Minibinder design against serine O-acetyltransferase

The site on this bacterial serine O-acetyltransferase is a stretch of short strands and loops in which hydrophobic side chains sit among polar ones and open backbone groups. A binder has to cover the hydrophobic surface while replacing the hydrogen bonds that the polar groups would otherwise make with water. All structures and binding outcomes described here come from computational prediction, not measurement.

The target sequence, possibly one domain of the enzyme, is: MSGKASIGEQCTIMHQVTIGVDELKNNKAPVIGNNVFIGAGAKIIGNITVGNNVVIGAGAIVTKSVPNGKTVVGINRIIEQSNG

The starting 93-residue minibinder is: SRSFSRRRSRRLRLPSKGKPSEKDIRATYKDVDKFLDGAMSFSTFASLARSMAKSGSNVTIKDPSSSGSIKSYRIRRFKDKDGNIEFLVERLN

Structure prediction before any mutation:
């Protein structure tokens, strides 16, 4: 239960990064591991865990937990048309 | 410029007798925000202040300036000998 809000050691955080709770759900902050790079403008939101040695690309919207050693890049999402 | 020499570091004590409250964190952030020229959001500082990482943990903040150079800061969180949480905030360039 305790320790839900944290940033580990040796993290590099670029400007305009948001690390925040999802106030509409349960007010739990992200847990960020060691040696994480967080690119400019990234938003890390909610009750999630970012593992050790993760790279979060600039502008990434991170709302799901990230395993150790992974890279999350900014999302170029192509929205599929439901009609067809 | 030659008008003054900016401080390269500043020590800030989190006014808490235990686990920091949001009120204590916001009070400390006012000074941190000023020293970093707004480079670090409150949400980022609050996560650092609540961190359970070992004493001496550090985070590097990088902020491009309007001139295109990157300002870099280091924020070290540690406990002093009395158990108070302190931050050493440094300008790296």
């Amino acid at each position: 239960m305790s320790g839900k809000a944290s940033i580990g050691e040796q993290c590099t955080i670029m400007h305009q990064v948001t690390i925040g709770v999802d106030e509409l759900k349960n007010n739990k902050a992200p847990v960020i591991g060691n040696n994480v790079f967080i690119g400019a403008g990234a938003k890390i939101i909610g009750n999630i865990t970012v593992g050790n040695n993760v790279v979060i690309g600039a502008g990434a919207i991170v709302t799901k937990s990230v395993p150790n050693g992974k890279t999350v890049v900014g999302i170029n999402r192509i929205i599929e048309q439901s009609n067809g | 410029s030659r008008s003054f020499s900016r401080r390269r570091s500043r020590r800030l004590r989190l006014p808490s007798k235990g686990k920091p409250s949001e009120k204590d964190i916001r009070a400390t952030y006012k000074d941190v925000d000023k020293f970093l020229d707004g480079a670090m959001s409150f949400s980022t500082f609050a996560s650092l202040a609540r961190s359970m990482a070992k004493s001496g943990s550090n985070v590097t903040i990088k902020d491009p300036s309007s001139s295109g150079s990157i300002k870099s800061y280091r924020i070290r969180r540690f406990k002093d000998k009395d158990g108070n949480i302190e931050f050493l905030v440094e300008r790296l360039n």

The binder's second strand pairs with the target backbone from Gln10 to His15, while its second helix and the flanking loops meet target Ser6, Ile7, Val17 and Ile19. Each candidate is built on and compared with the parent sequence, the best design up to that point. Edits are carried forward only where stated.

D63P changes binder Asp63, a second-strand residue resting against target His15. The predicted strength of binding shrinks, and the candidate cannot be placed reliably on the target. Proline lacks a backbone NH and restricts the chain, so it may distort the end of the pairing strand.

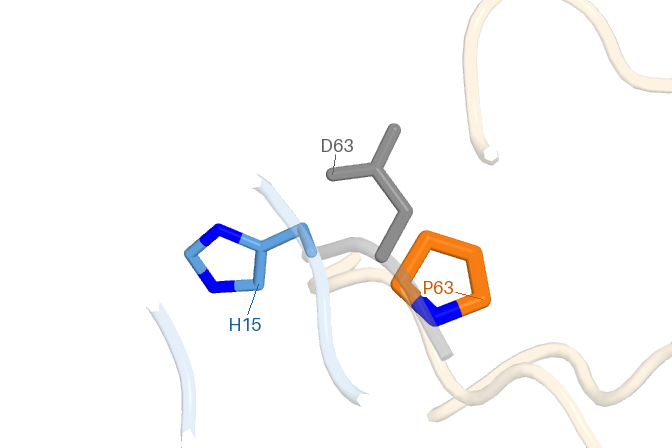
D63P beside target His15, with the old side chain in gray, the new one in orange and target residues in blue. Here and below, any dashes link polar atoms that lie close in one sampled model; the text follows the consensus of the predictions, so the two can differ.

S51R+I61W replaces loop residue Ser51, which touches target Ser6 and hydrogen-bonds to the Ile7 backbone, and strand residue Ile61, which meets target Ile13. According to the prediction, this candidate binds far worse than the parent sequence. Its position on the target is uncertain. Both new side chains are much bulkier and could crowd the interface, but their effects cannot be separated.

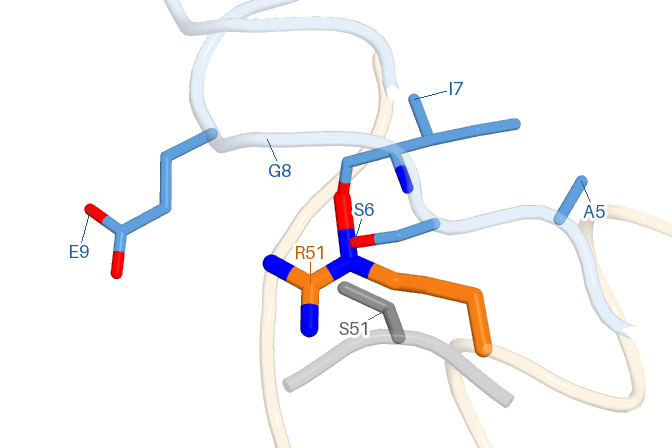
S51R with target residues Ala5 through Glu9.

L48T alters Leu48, which reaches from the second helix to target Ile7. The computed change in binding is a decrease, with no dependable bound arrangement. Threonine is shorter and more polar, and probably covers this hydrophobic spot less well.

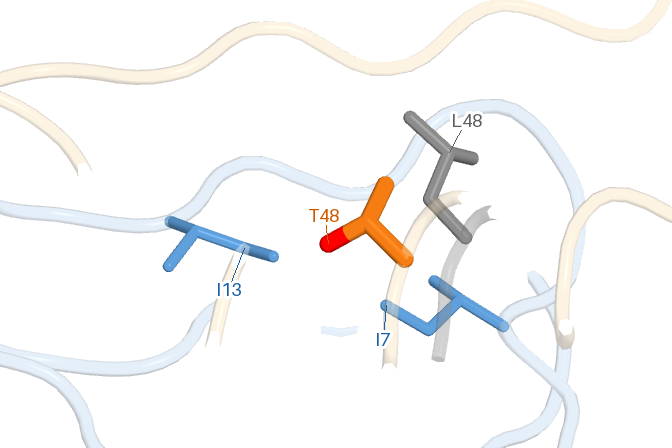
L48T, laid onto the parent's pose, near target Ile7 and Ile13.

T44E changes helix residue Thr44, which hydrogen-bonds to the backbone of target Val17 and lies against Ile19. Introduce this edit and the prediction is a steep decline in binding. No trustworthy complex emerges, plausibly because a carboxylate is costly to bury among hydrophobic side chains.

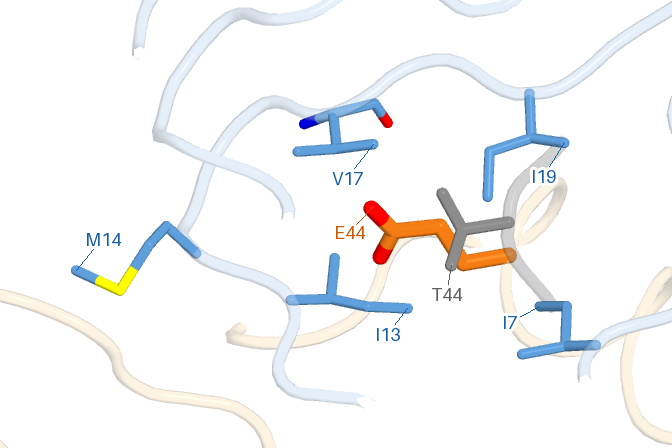
T44E among target Ile7, Ile13, Met14, Val17 and Ile19.

L48A+I61R replaces the binder's Leu48 and Ile61, the partners of target Ile7 and Ile13 respectively. Modelled binding strength shrinks sharply, and the docking is unresolved. Alanine removes hydrophobic surface and arginine brings a charge toward Ile13, so either edit could be responsible.

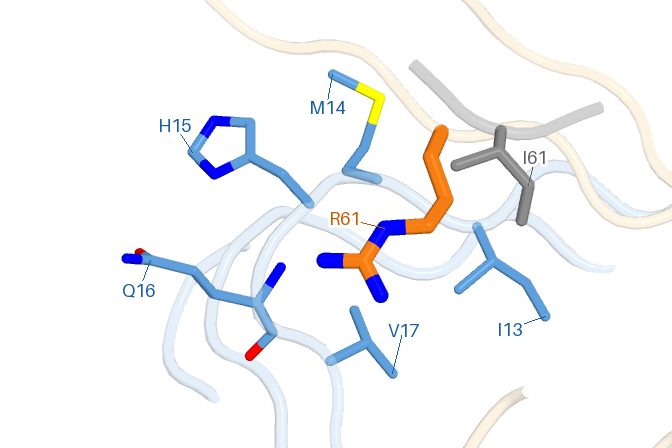
I61R alongside target residues Ile13 through Val17.

M52R changes Met52, a binder loop residue that only grazes target Gly3 and Ser6. The candidate is predicted to bind worse than the parent sequence and has no well-defined placement. Such faint original contacts do not explain the loss.

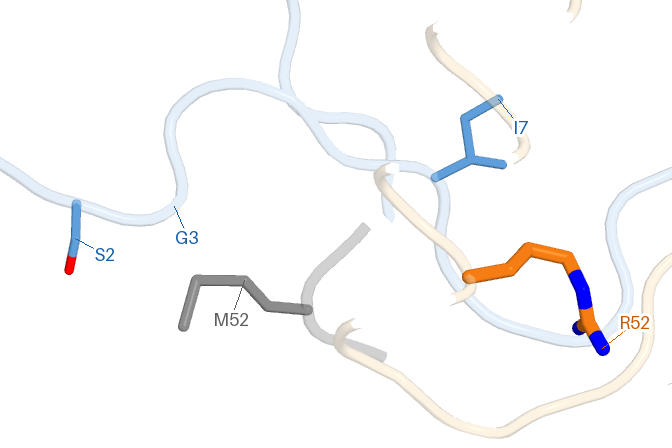
M52R, laid onto the parent's pose, near target Ser2, Gly3 and Ile7.

T44V swaps the hydroxyl of binder Thr44, with its hydrogen bond to target Val17 and its contact with Ile19, for a methyl group. The computed change in binding is a large increase. Valine gives up the hydrogen bond but nestles against target Ile13, Val17 and Ile19. Since the shape hardly changes, the likely reason is that this patch prefers a nonpolar group, which also fits the glutamate result. T44V enters the parent sequence.

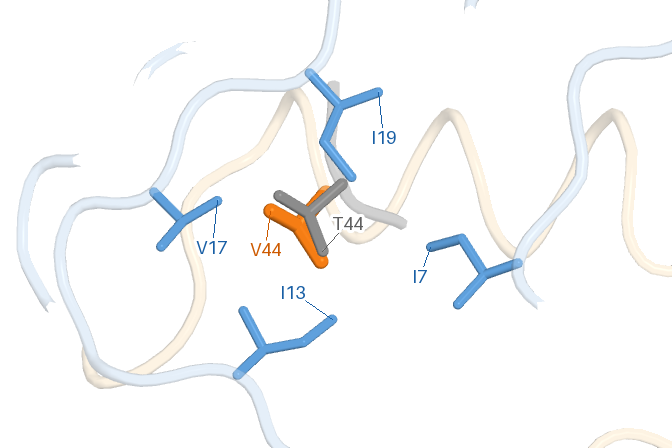
T44V among target Ile7, Ile13, Val17 and Ile19.

K62L replaces binder Lys62, whose side chain lies over target Thr12 and Met14 while its backbone pairs with Ile13 and His15. With this edit comes a large predicted decline in binding. Leucine keeps the same contacts, so they do not account for the result. Lysine's slender chain and charged tip may suit this face of the strand better.

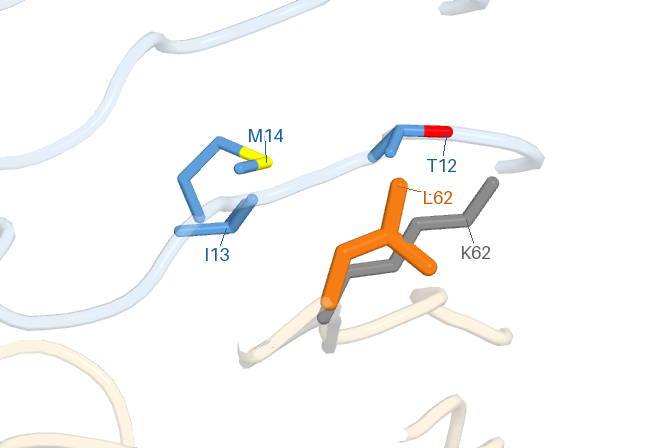
K62L beside target Thr12, Ile13 and Met14.

T60D+K62E changes Thr60, backbone-paired with target Cys11 and Ile13, together with Lys62, which continues that pairing and covers Thr12 and Met14. The expected strength of binding shrinks. The binder settles differently, and neither new residue holds a lasting contact. Binder Ser47 also leaves target Ile19, and binder Ile61 leaves Ile13. Neighboring negative charges and aspartate's poor fit to strands may both unsettle the pairing.

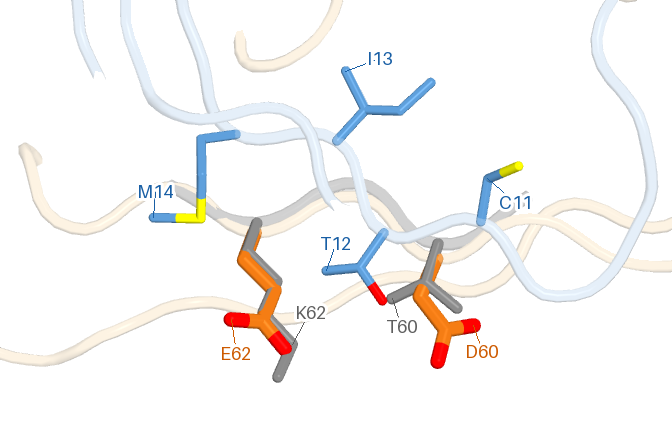
T60D+K62E opposite target residues Cys11 through Met14.

K79R alters Lys79, a third-strand residue with no persistent target contact. According to the prediction, it binds much like the parent sequence. Arginine also stays clear of the target, as might be expected of a conservative swap outside the interface. A salt bridge appears between binder Lys54 and target Glu9 without evident benefit.

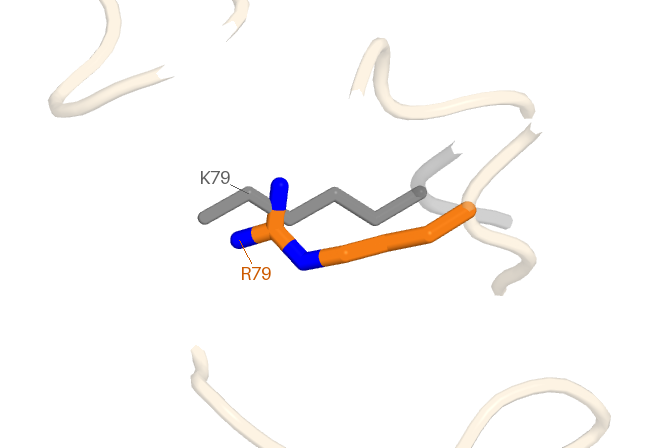
K79R, with no target residue close enough to be drawn.

K62R substitutes another positive residue for binder Lys62, over target Thr12 and Met14. The predicted change in binding is a decrease. Side-chain contacts and backbone pairing both remain, leaving the cause unclear. Taken with leucine, this suggests that neither hydrophobic contact nor positive charge alone reproduces the fit of lysine.

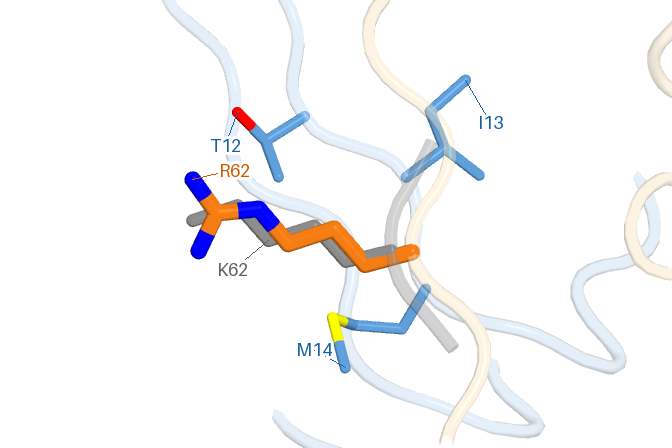
K62R beside target Thr12, Ile13 and Met14.

D63M replaces binder Asp63, next to target His15. Introduce it and the model gives an improvement in binding. Methionine still touches His15, although binder Pro64 loses a contact with target Met14. A flexible, uncharged side chain may lie against the histidine ring more easily than a carboxylate, without proline's backbone constraint. D63M joins T44V in the parent sequence.

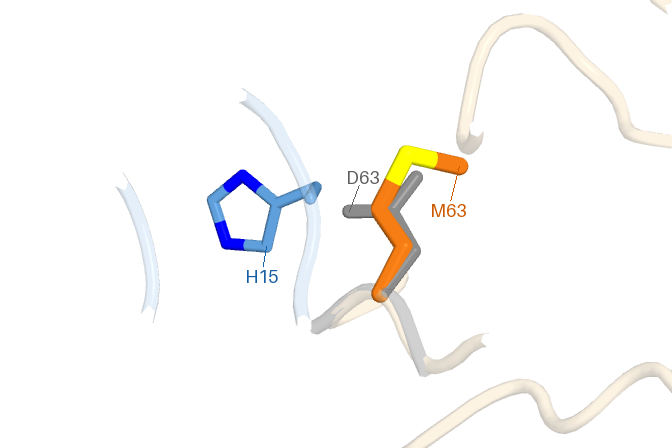
D63M beside target His15.

L48Y puts an aromatic ring in place of binder Leu48, against target Ile7. Predicted binding strength persists at about the same level. Tyrosine keeps the Ile7 contact, while binder Thr60 gains target Thr12 and binder Ile61 loses Ile13. Given the threonine result, the position seems to accept extra bulk more readily than a small polar residue.

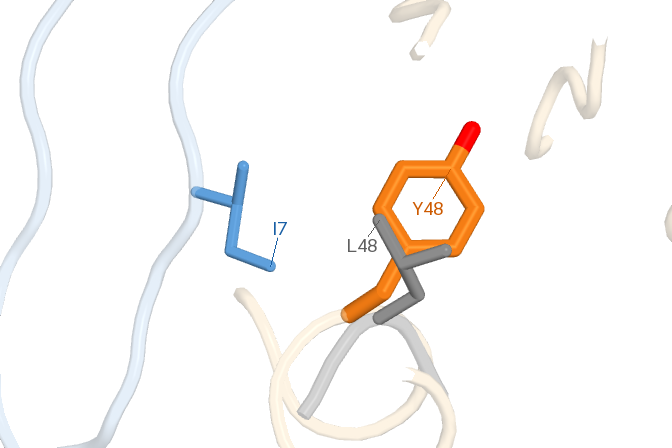
L48Y beside target Ile7.

M63Y changes the parent's Met63, which leans on target His15. This candidate is modelled to bind worse than the parent sequence. Tyrosine also reaches His15, so the contacts offer no explanation, though a large rigid ring may be harder to accommodate there.

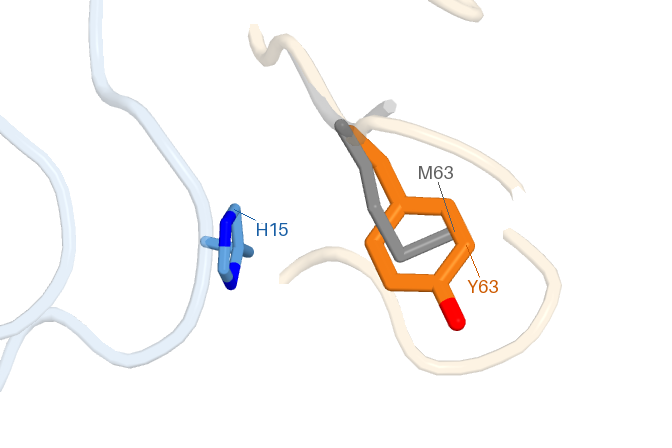
M63Y beside target His15.

R50S+P64Y changes helix residue Arg50, which has no lasting target contact, and Pro64, which touches target His15. The computed change in binding is essentially none. Ser50 hydrogen-bonds to the backbone of target Ala5, and Tyr64 meets Met14 instead of His15. Binder Thr60 gains target Thr12, while binder Ser43 and Ile61 lose Thr18 and Ile13 respectively. The gains and losses may cancel.

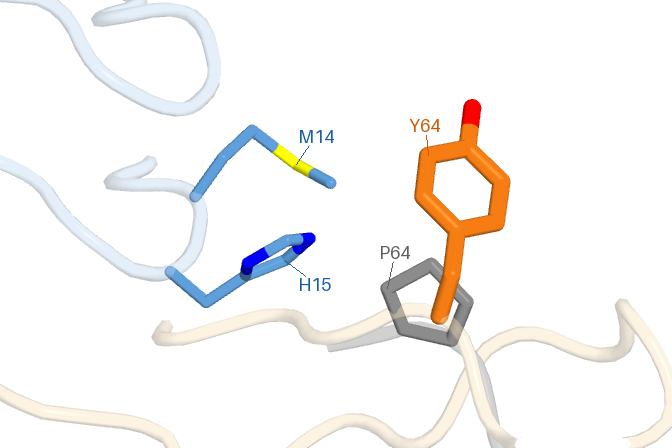
P64Y near target Met14 and His15.

M63T shortens binder Met63 at its contact with target His15. Make this edit and the prediction shows no real shift in binding. Threonine retains His15, though binder Val59 loses target Ile13. Matching methionine with so different a residue suggests that the earlier gain came mainly from removing aspartate, provided the replacement is neither a bulky ring nor proline.

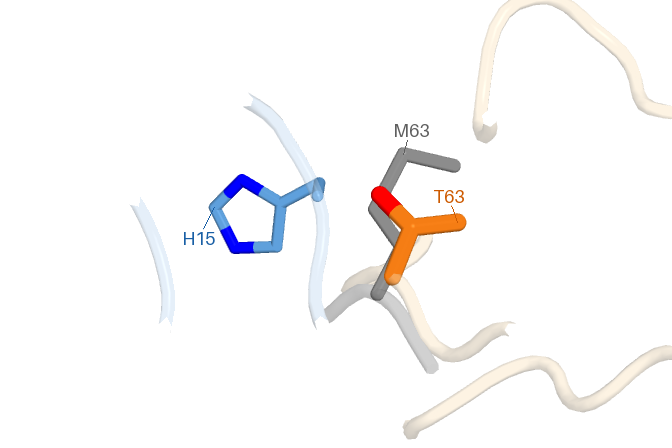
M63T beside target His15.

R50S+N58G replaces Arg50, which makes no steady contact, and Asn58, whose backbone pairs with target Gln10. The predicted strength of binding grows. Ser50 touches target Lys4 and hydrogen-bonds to the Ala5 backbone, while Gly58 gives up the pairing and only skims Gly8 through Cys11. Binder Ser47 gains target Ala5 and Thr60 gains Thr12, whereas Ser43 loses Thr18 and Leu48 loses Ile7. Smaller residues may let the binder settle closer to the target's N-terminal loop, but neither edit is tested alone. Both enter the parent sequence.

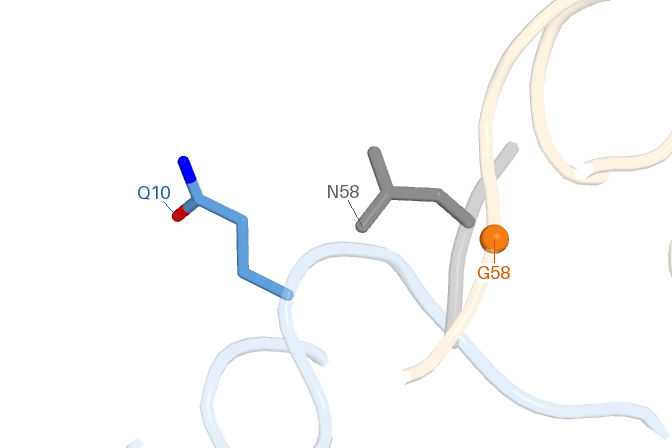
N58G near target Gln10.

S43D changes helix residue Ser43, which now touches target Ile19 and hydrogen-bonds to its backbone. By the prediction, the candidate binds worse than the parent sequence. Aspartate loses that bond and merely brushes Thr18 and Ile19, although binder Leu48 regains target Ile7. A small neutral hydroxyl probably suits this spot better than a charge.

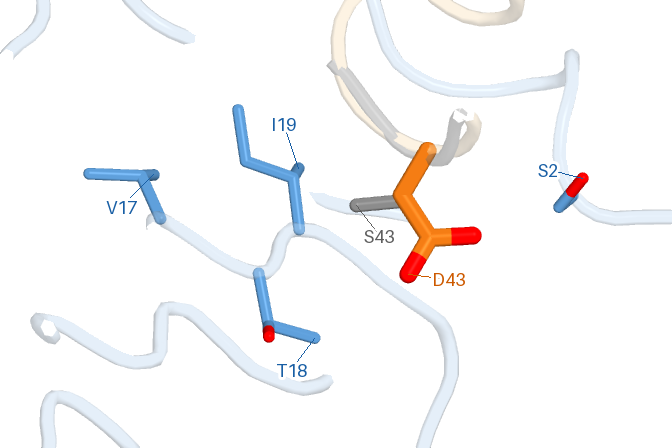
S43D near target Val17, Thr18 and Ile19.

F35N+S47K changes Phe35, in the first helix and without steady target contact, and Ser47, which sits against target Ala5, Ile7 and Ile19. The computed change in binding is a large decrease. Asn35 stays off the target, while Lys47 keeps serine's partners, reaches Ala29 and hydrogen-bonds to the Pro30 backbone. Binder Leu48 regains Ile7, but Ser50 loses its bond to Ala5 and Ser57 leaves Glu9. Lysine may wedge the helix away, or losing phenylalanine may weaken the binder's core, and this pair cannot distinguish the two.

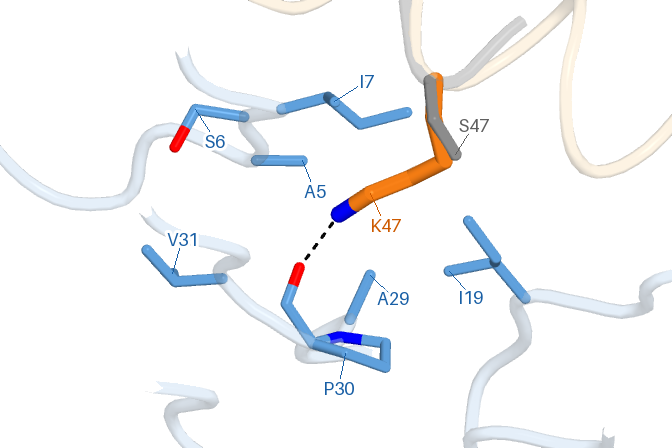
S47K among target Ala5, Ile7, Ile19, Ala29 and Pro30.

The best design overall carries T44V+R50S+N58G+D63M. It is predicted to bind far better than the starting design, with a confidently modelled interface.

Its sequence is: SRSFSRRRSRRLRLPSKGKPSEKDIRATYKDVDKFLDGAMSFSVFASLASSMAKSGSGVTIKMPSSSGSIKSYRIRRFKDKDGNIEFLVERLN

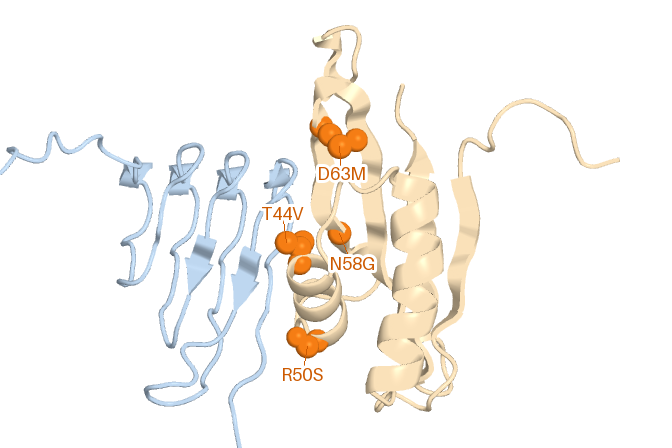
The whole final complex, with the target in pale blue, the binder in pale orange and side chains that differ from the start as orange spheres.

The predictions favor a binder that pairs a strand with the target backbone at Cys11, Ile13 and His15 and covers the neighboring hydrophobic patch with a helix. The clearest preference is for a compact nonpolar residue, valine, at binder position 44, facing target Ile13, Val17 and Ile19. Binder Val59 and Ile61 add to the cover of Ile13, and position 48 does best with leucine or tyrosine. Along the strand, the predictions favor keeping Thr60 and Lys62, with methionine or threonine at 63 beside target His15. Serines at binder positions 41, 43, 50 and 51 supply hydrogen bonds to the target backbone, with Ser50 favored in combination with Gly58.

The predictions disfavor acidic residues at binder positions 43, 44 and 63, threonine at 48, arginine at 52, leucine or arginine at 62, and proline or tyrosine at 63. Large or charged residues at 47, 51 and 61 also look risky, as does an acidic pair at 60 and 62, though that evidence comes only from combined edits.